# Shaping a minibinder against the DjlA N-terminal domain

The starting design is a 65-residue minibinder that lays two helices against a bacterial protein containing a co-chaperone DjlA N-terminal domain.

Target sequence: MFGRFRKSAAPREPTGGERLEAAVRNALPDADTETIHVVTAMAGLLAAVAYADRTFSDAELARVRQELGRIHGMTSAGLDAICSVLEQHLVEFSTLEIPRCCRTLLDLADRELRVEILEALVALGAADGSLSTPETNVLRLVTKSLGLSQQDYNEAQRHYRERIAAIPKND

Starting binder sequence: MARRLADDPRFQRVLRALADLYERYQRRRRRRRRRRGEPIPAPVDFSLADLERALDQYVREFYGL

Predicted complex (target, then binder):
Amino acid sequence: MFGRFRKSAAPREPTGGERLEAAVRNALPDADTETIHVVTAMAGLLAAVAYADRTFSDAELARVRQELGRIHGMTSAGLDAICSVLEQHLVEFSTLEIPRCCRTLLDLADRELRVEILEALVALGAADGSLSTPETNVLRLVTKSLGLSQQDYNEAQRHYRERIAAIPKND
Amino acid sequence: MARRLADDPRFQRVLRALADLYERYQRRRRRRRRRRGEPIPAPVDFSLADLERALDQYVREFYGL
């Protein structure tokens, strides 16, 4: 007979995705669970693209560690603590938040809607001009994680360019 | 200098994109349910102010704003 052997030492902190879902549920109290999950996933992906410049790659984290190590008075323990927090955020971003949002959409959105989501993400990232490297990295991950192809991503970029090219230019 | 996300054009683009995608999702969901003969749920009122608050908190916590 299986039984409980030990209590957990402390409750786990909720992930960012779990906090976003709770906030969306509070904001849409009459929505069903499917709607809550889809809105949460769409919001998570939109934020990931819009704020892609606020995430760190492994190379960027290494550079941050190097620069922090130059600060007068920085201890090894202090540097390790700061980098551990930043590294945990990168792990959550790349391993949990984006793939989790995309799995939700794989389950709840048909292919045509997933393509429309990708198009919206491209438009969001390109709104200030050309896509940046951080935005491109996120968009490629999302494309793959939504079960879409490189061709789907290329077409989304082309459709965006066609839309803005149809807007009359000044002078 | 600290900036309110409500005044940030980037955040406002996120909100507008979310509203558009939500409408597209609901349209597809209504079509799917109609084809299956299932009841079509009443539209859920989109509380943009409440979603804005939820997104503001999320963005501040996870993207360092």
């Amino acid at each position: 007979m299986f039984g409980r052997f030990r209590k957990s030492a402390a409750p786990r902190e909720p992930t960012g995705g779990e906090r976003l879902e709770a906030a969306v549920r509070n904001a849409l109290p009459d929505a069903d669970t499917e709607t809550i999950h889809v809105v949460t996933a769409m919001a998570g992906l939109l934020a990931a693209v819009a704020y892609a410049d606020r995430t760190f790659s492994d190379a960027e984290l290494a550079r941050v560690r190097q620069e922090l190590g130059r600060i007068h008075g920085m201890t090894s323990a202090g540097l390790d603590a700061i980098c551990s927090v930043l590294e945990q955020h990168l792990v959550e971003f790349s391993t949990l938040e984006i793939p989790r949002c995309c799995r939700t959409l794989l389950d709840l959105a048909d292919r045509e809607l997933r393509v429309e989501i990708l198009e919206a993400l491209v438009a969001l990232g390109a709104a200030d001009g050309s896509l940046s490297t951080p935005e491109t990295n996120v968009l490629r991950l999302v494309t793959k994680s939504l079960g879409l192809s490189q061709q789907d991503y290329n077409e989304a970029q082309r459709h965006y360019r066609e839309r803005i090219a149809a807007i009359p230019k000044n002078d | 200098m600290a900036r309110r996300l409500a005044d940030d054009p980037r955040f406002q683009r996120v909100l507008r994109a979310l509203a558009d995608l939500y409408e597209r999702y609901q349209r597809r969901r209504r079509r799917r349910r109609r084809r299956r003969g299932e009841p079509i749920p009443a539209p859920v009122d989109f509380s943009l102010a409440d979603l804005e608050r939820a997104l503001d908190q999320y963005v501040r916590e996870f993207y360092g704003l």

The binder's first helix rests Val14, Leu18 and Leu21 on a nonpolar patch around target Leu46, then runs toward acidic residues, which it meets with arginines. Its second helix brings Tyr58, Phe62 and Tyr63 to the surface around target Leu20, Tyr51 and Phe93.

Nothing here is measured: every structure and effect comes from computational prediction. Each variant mutates the working design, the best binder so far, and is compared with it.

## Tyrosine 22 to asparagine, arginine 29 to lysine, tyrosine 58 to tryptophan

The model predicts essentially unaltered binding for these mutations. In the first helix, Asn22 keeps target Val39 but loses Thr35, while Lys29 keeps the salt bridge to target Asp32 but loses Glu34. In the second, Trp58 adds packing on target Arg19 and Phe93. Gains and losses may cancel, and the starting design stays.

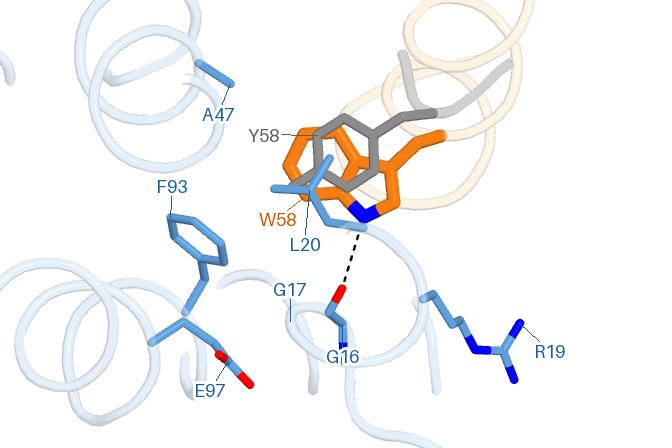
Tyrosine 58 to tryptophan near target Gly16, Leu20 and Phe93, with the old side chain gray, the new one orange and target residues blue. Throughout, dashed lines are the polar contacts of just the one model drawn; the text counts only contacts that most of the models share.

## Arginine 13 to phenylalanine, leucine 65 to valine

With this pair, the binder is expected to track the working design closely. Phe13 trades a salt bridge with target Asp128 for packing on Ala123 and Leu124, perhaps an even exchange. At the binder's tail, Val65 touches target Tyr51 and Arg54 as leucine does. Neither mutation is kept.

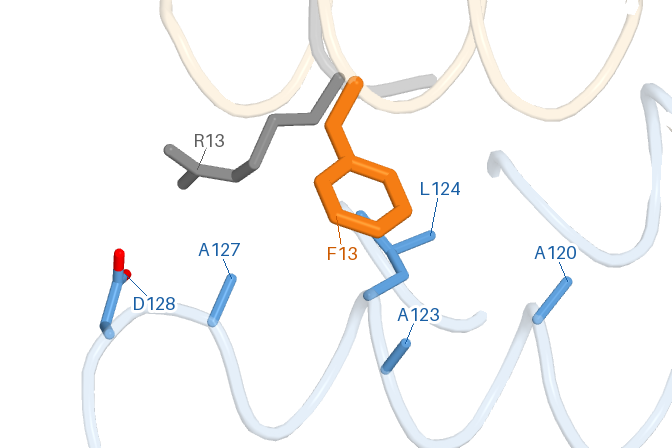
Arginine 13 to phenylalanine beside target Ala123, Leu124, Ala127 and Asp128.

## Tyrosine 22 to phenylalanine

When this mutation is introduced, the predicted complex is tighter. The first-helix ring still packs on target Thr35 and Val39, and now reaches Leu28. The tyrosine hydroxyl has no evident partner on the target, so removing it probably suits these largely nonpolar surroundings. Phe22 enters the working design.

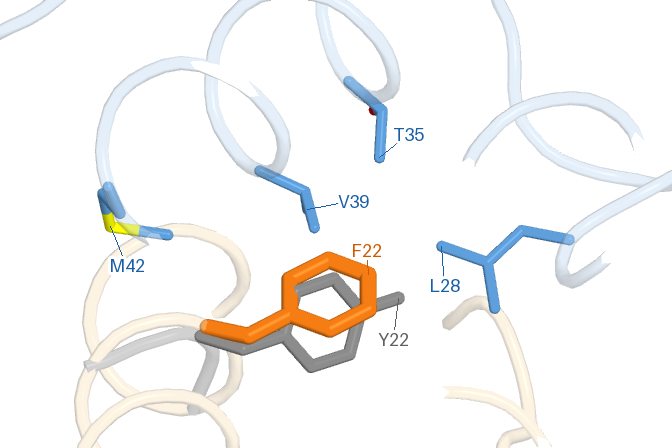
Tyrosine 22 to phenylalanine among target Leu28, Thr35 and Val39.

## Valine 14 to tyrosine

For this mutation, the model reports impaired binding. Valine packs on target Leu46 and Leu124, whereas tyrosine leaves Leu124 and hydrogen bonds to the backbone of Ala43. Binder Leu55 loses Ala43, and Phe22 loses target Leu28. The ring seems too bulky here despite its new bond, and Val14 stays.

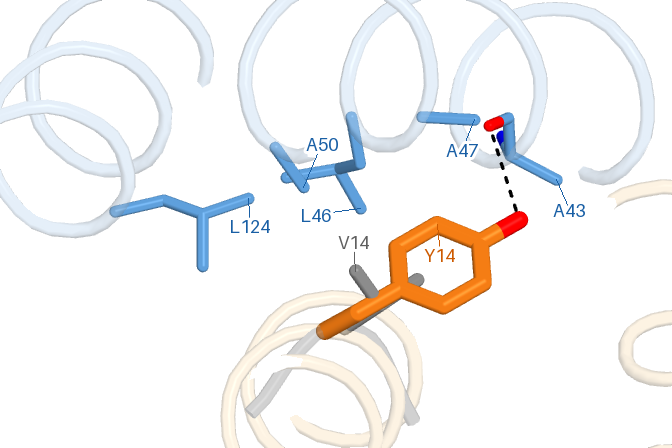
Valine 14 to tyrosine near target Ala43, Leu46 and Leu124.

## Arginine 10 to tyrosine, arginine 28 to histidine, valine 44 to lysine

With all three included, the binder is predicted to underperform the working design by a wide margin. Tyr10 gives up the salt bridge to target Asp53 and hydrogen bonds to Asp128. His28 replaces salt bridges to target Asp110, Glu112 and Glu116 with a hydrogen bond to Asp110. In the binder's loop, Lys44 loses target Ala31. Lost charge pairing is a plausible cause, though no mutation is isolated, and all are dropped.

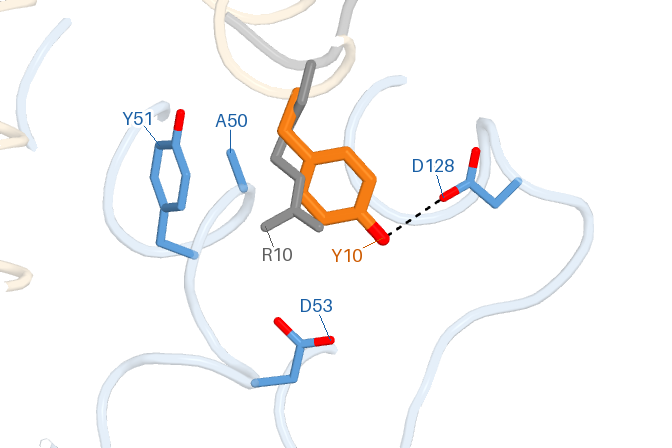
Arginine 10 to tyrosine beside target Tyr51, Asp53 and Asp128.

## Leucine 18 to valine, leucine 21 to tyrosine

When these are introduced, the modelled complex is far weaker, and the binder cannot be placed reliably. Both leucines cover target Met42 and Leu46 in the middle of the interface. A shorter residue at 18 could leave a gap, and a ring at 21 could crowd its neighbors, but these remain guesses. The leucines stay.

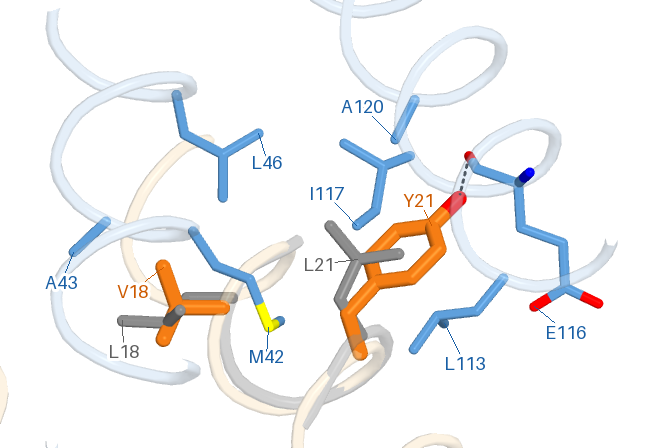
Leucine 18 to valine and leucine 21 to tyrosine, with target Met42, Leu46 and Ile117.

## Tyrosine 25 to phenylalanine, phenylalanine 62 to methionine

The prediction for this pair is improved binding. Phe25 gives up a hydrogen bond to target Glu34 but keeps its packing on Glu34, Thr35, Val38 and Leu113. Met62 touches target Phe93 and Glu97 just as phenylalanine does, and binder Tyr58 regains target Ala47. The contacts do not reveal which mutation helps, and both carry forward.

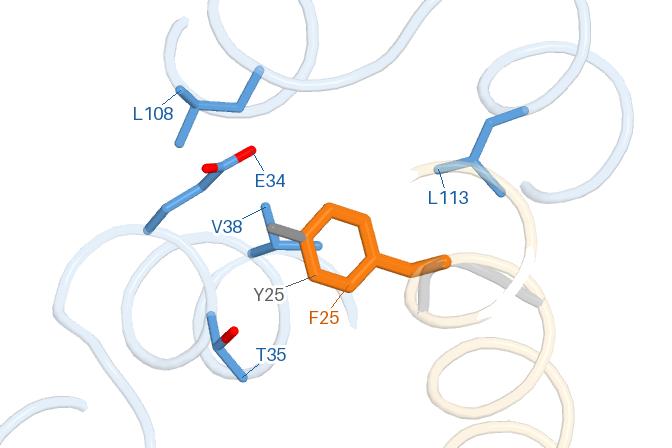
Tyrosine 25 to phenylalanine among target Glu34, Val38 and Leu113.

## Alanine 17 to methionine, arginine 28 to tyrosine, aspartate 50 to tryptophan

Carrying these mutations, the binder is expected to fall behind the working design. Met17 adds packing on target Ala123 and Leu124, and Trp50 rests on Ala27, which aspartate only grazes. Tyr28, however, forfeits the arginine's salt bridges. The extra packing may not repay that loss, and the variant is set aside.

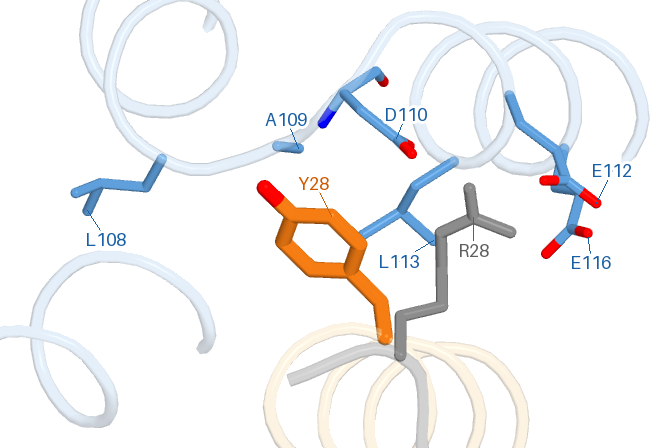
Arginine 28 to tyrosine near target Asp110, Glu112, Leu113 and Glu116.

## Arginine 10 to tyrosine, arginine 28 to asparagine

With this pair introduced, the computed complex is weaker. Tyr10 again exchanges target Asp53 for Asp128, and neutral Asn28 hydrogen bonds to target Asp110 but cannot form salt bridges. The binder's tail also loses its backbone hydrogen bonds to target Arg54. The result again suggests that positive charge matters at one or both positions, and the arginines stay.

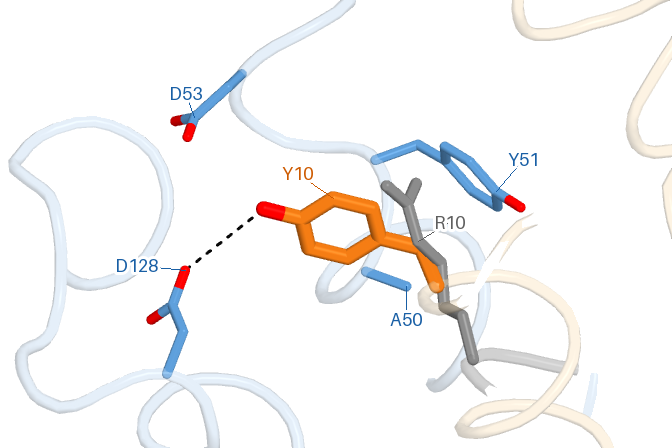
Arginine 10 to tyrosine with target Ala50, Tyr51, Asp53 and Asp128.

## Arginine 24 to histidine

The model gives impaired binding for this mutation. The salt bridge from the first helix to target Glu116 becomes a hydrogen bond. Histidine is shorter and mostly neutral, so it likely complements the carboxylate less well. Arg24 is retained.

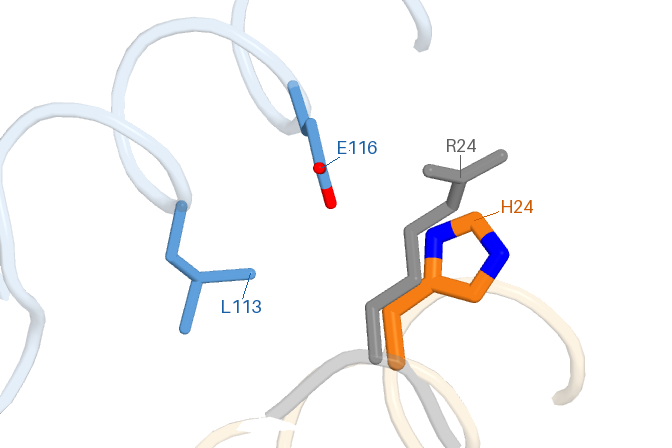
Arginine 24 to histidine beside target Leu113 and Glu116.

## Arginine 29 to tyrosine, arginine 33 to tyrosine, glycine 64 to alanine

With these in place, the binder is predicted to outbind the working design. Tyr29 replaces salt bridges to target Asp32 and Glu34 with packing on both and a hydrogen bond to Asp32. Tyr33 loses a salt bridge to Glu34 and finds no lasting partner, while Ala64 preserves the backbone hydrogen bond to target Arg54.

Binder Arg32 still pairs with Glu34, so the neighboring charges may be dispensable. The source of the gain is unresolved, and all three mutations join the working design.

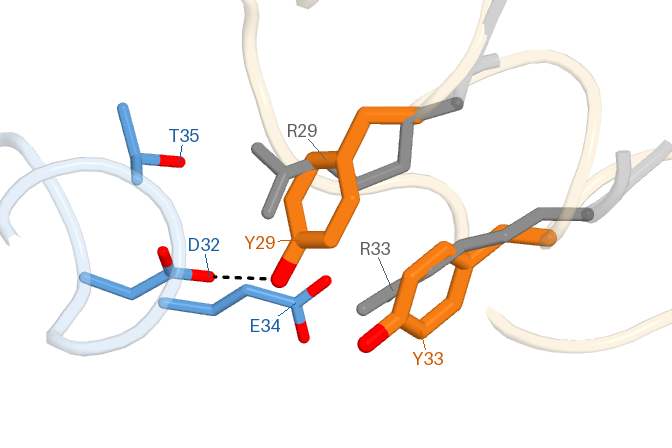
Arginine 29 to tyrosine and arginine 33 to tyrosine near target Asp32, Glu34 and Thr35.

## Leucine 18 to aspartate, arginine 28 to glycine

When both are introduced, the predicted complex is much weaker, with no dependable binding position. Aspartate would put a charge where leucine packs on target Val39, Met42, Ala43 and Leu46. Glycine removes the side chain serving the target's acidic cluster and tends to destabilize helices. Either could be responsible, and neither is kept.

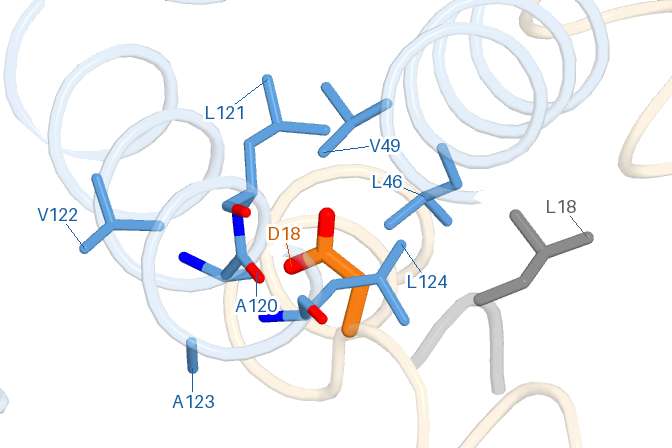
Leucine 18 to aspartate, laid onto the earlier design's pose, with target Leu46, Ala120 and Leu124.

## Methionine 62 to tryptophan, tyrosine 63 to tryptophan

The computed result for this pair is impaired binding. Trp62 leaves target Phe93 for Gly16, His89 and Glu92. Trp63 still packs on target Tyr51 and Phe93, but loses the hydrogen bonds to the Ala48 backbone and Arg54. The end of the second helix may not accommodate so much bulk, and both mutations are dropped.

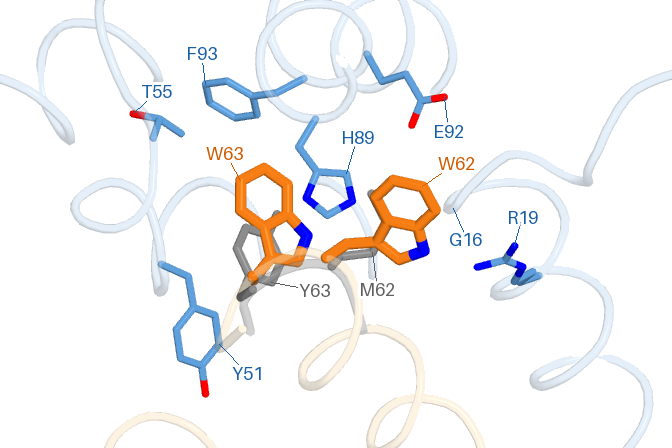
Methionine 62 to tryptophan and tyrosine 63 to tryptophan around target Tyr51, Glu92 and Phe93.

## Phenylalanine 11 to leucine, arginine 24 to lysine, tyrosine 63 to phenylalanine

With this set included, the binder is expected to trail the working design badly. Leu11 gains a backbone hydrogen bond to target Tyr51, and Lys24 keeps the salt bridge to Glu116. Phe63 retains its packing but loses the hydrogen bonds to target Ala48 and Arg54, while binder Arg10 loses its bond to target Ala50.

Unlike the hydroxyl removed at position 22, the one at 63 has a backbone partner, which makes its loss a suspect, though an unproven one. The working design stands.

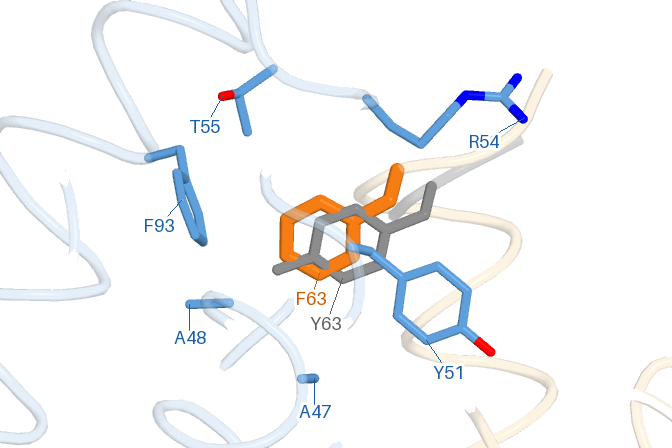
Tyrosine 63 to phenylalanine among target Ala48, Tyr51, Arg54 and Phe93.

## Phenylalanine 25 to alanine

Introducing this mutation makes the modelled complex far weaker. Alanine still touches target Leu113 but cannot reach Thr35 or Val38, and binder Tyr29 loses target Asp32 and Glu34. The ring apparently both fills this site and steadies the next helical turn, so it stays.

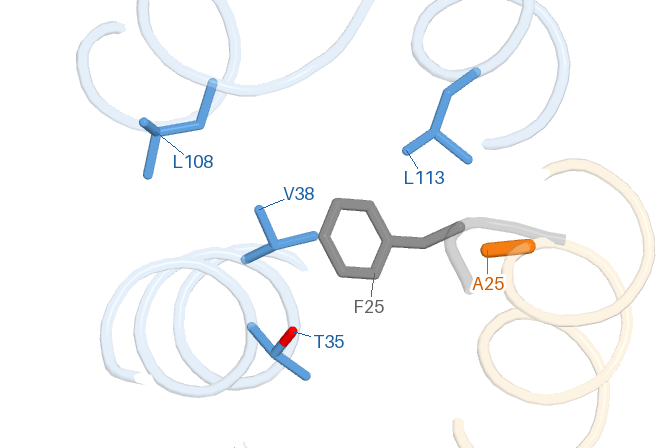
Phenylalanine 25 to alanine near target Thr35, Val38 and Leu113.

## Phenylalanine 25 to aspartate

Here the model predicts severely impaired binding and settles on no trustworthy arrangement. Like alanine, aspartate lacks the ring that spans target Thr35, Val38 and Leu113. It also brings negative charge to a nonpolar site flanked by acids, which probably adds to the cost. Phe25 remains.

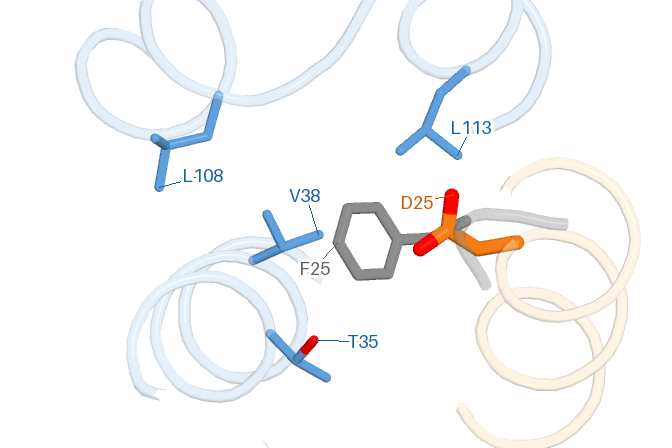
Phenylalanine 25 to aspartate with target Thr35, Val38, Leu108 and Leu113.

## The resulting design and the target's preferences

The best design carries Phe22, Phe25, Tyr29, Tyr33, Met62 and Ala64. It has a confidently modelled interface and is predicted to bind far better than the starting design.

Final binder sequence: MARRLADDPRFQRVLRALADLFERFQRRYRRRYRRRGEPIPAPVDFSLADLERALDQYVREMYAL

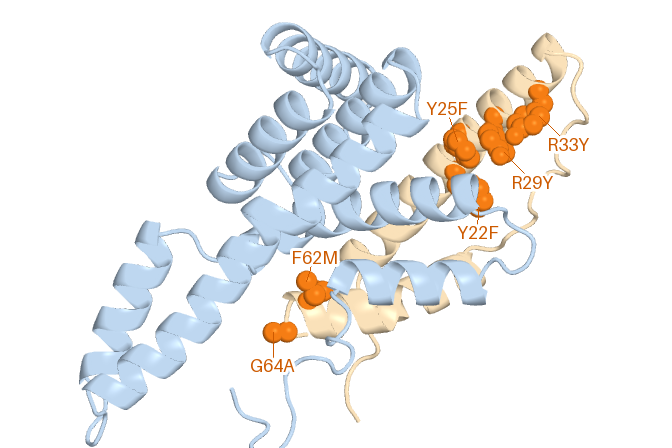
The final complex, with the target pale blue, the binder pale orange and side chains that differ from the start as orange spheres.

The predictions favor a closely fitted nonpolar face on the binder's first helix: compact Val14, leucines at 18 and 21 over target Met42 and Leu46, and phenylalanines at 22 and 25 against target Val39 and Val38. Around it, they favor arginine at binder position 24 for target Glu116 and, on evidence from combined mutations only, at 10 for Asp53 and 28 for the cluster around Glu112. Grouped mutations also support tyrosine at binder position 29, and at 63, where it can bond to the target's Ala48 backbone.

The changes to avoid, by these predictions, are a bulky ring at binder position 14, a small or acidic residue at 25 and histidine at 24. Replacing the central leucines together, putting charge at 18 or placing tryptophans at both 62 and 63 also looks unfavorable.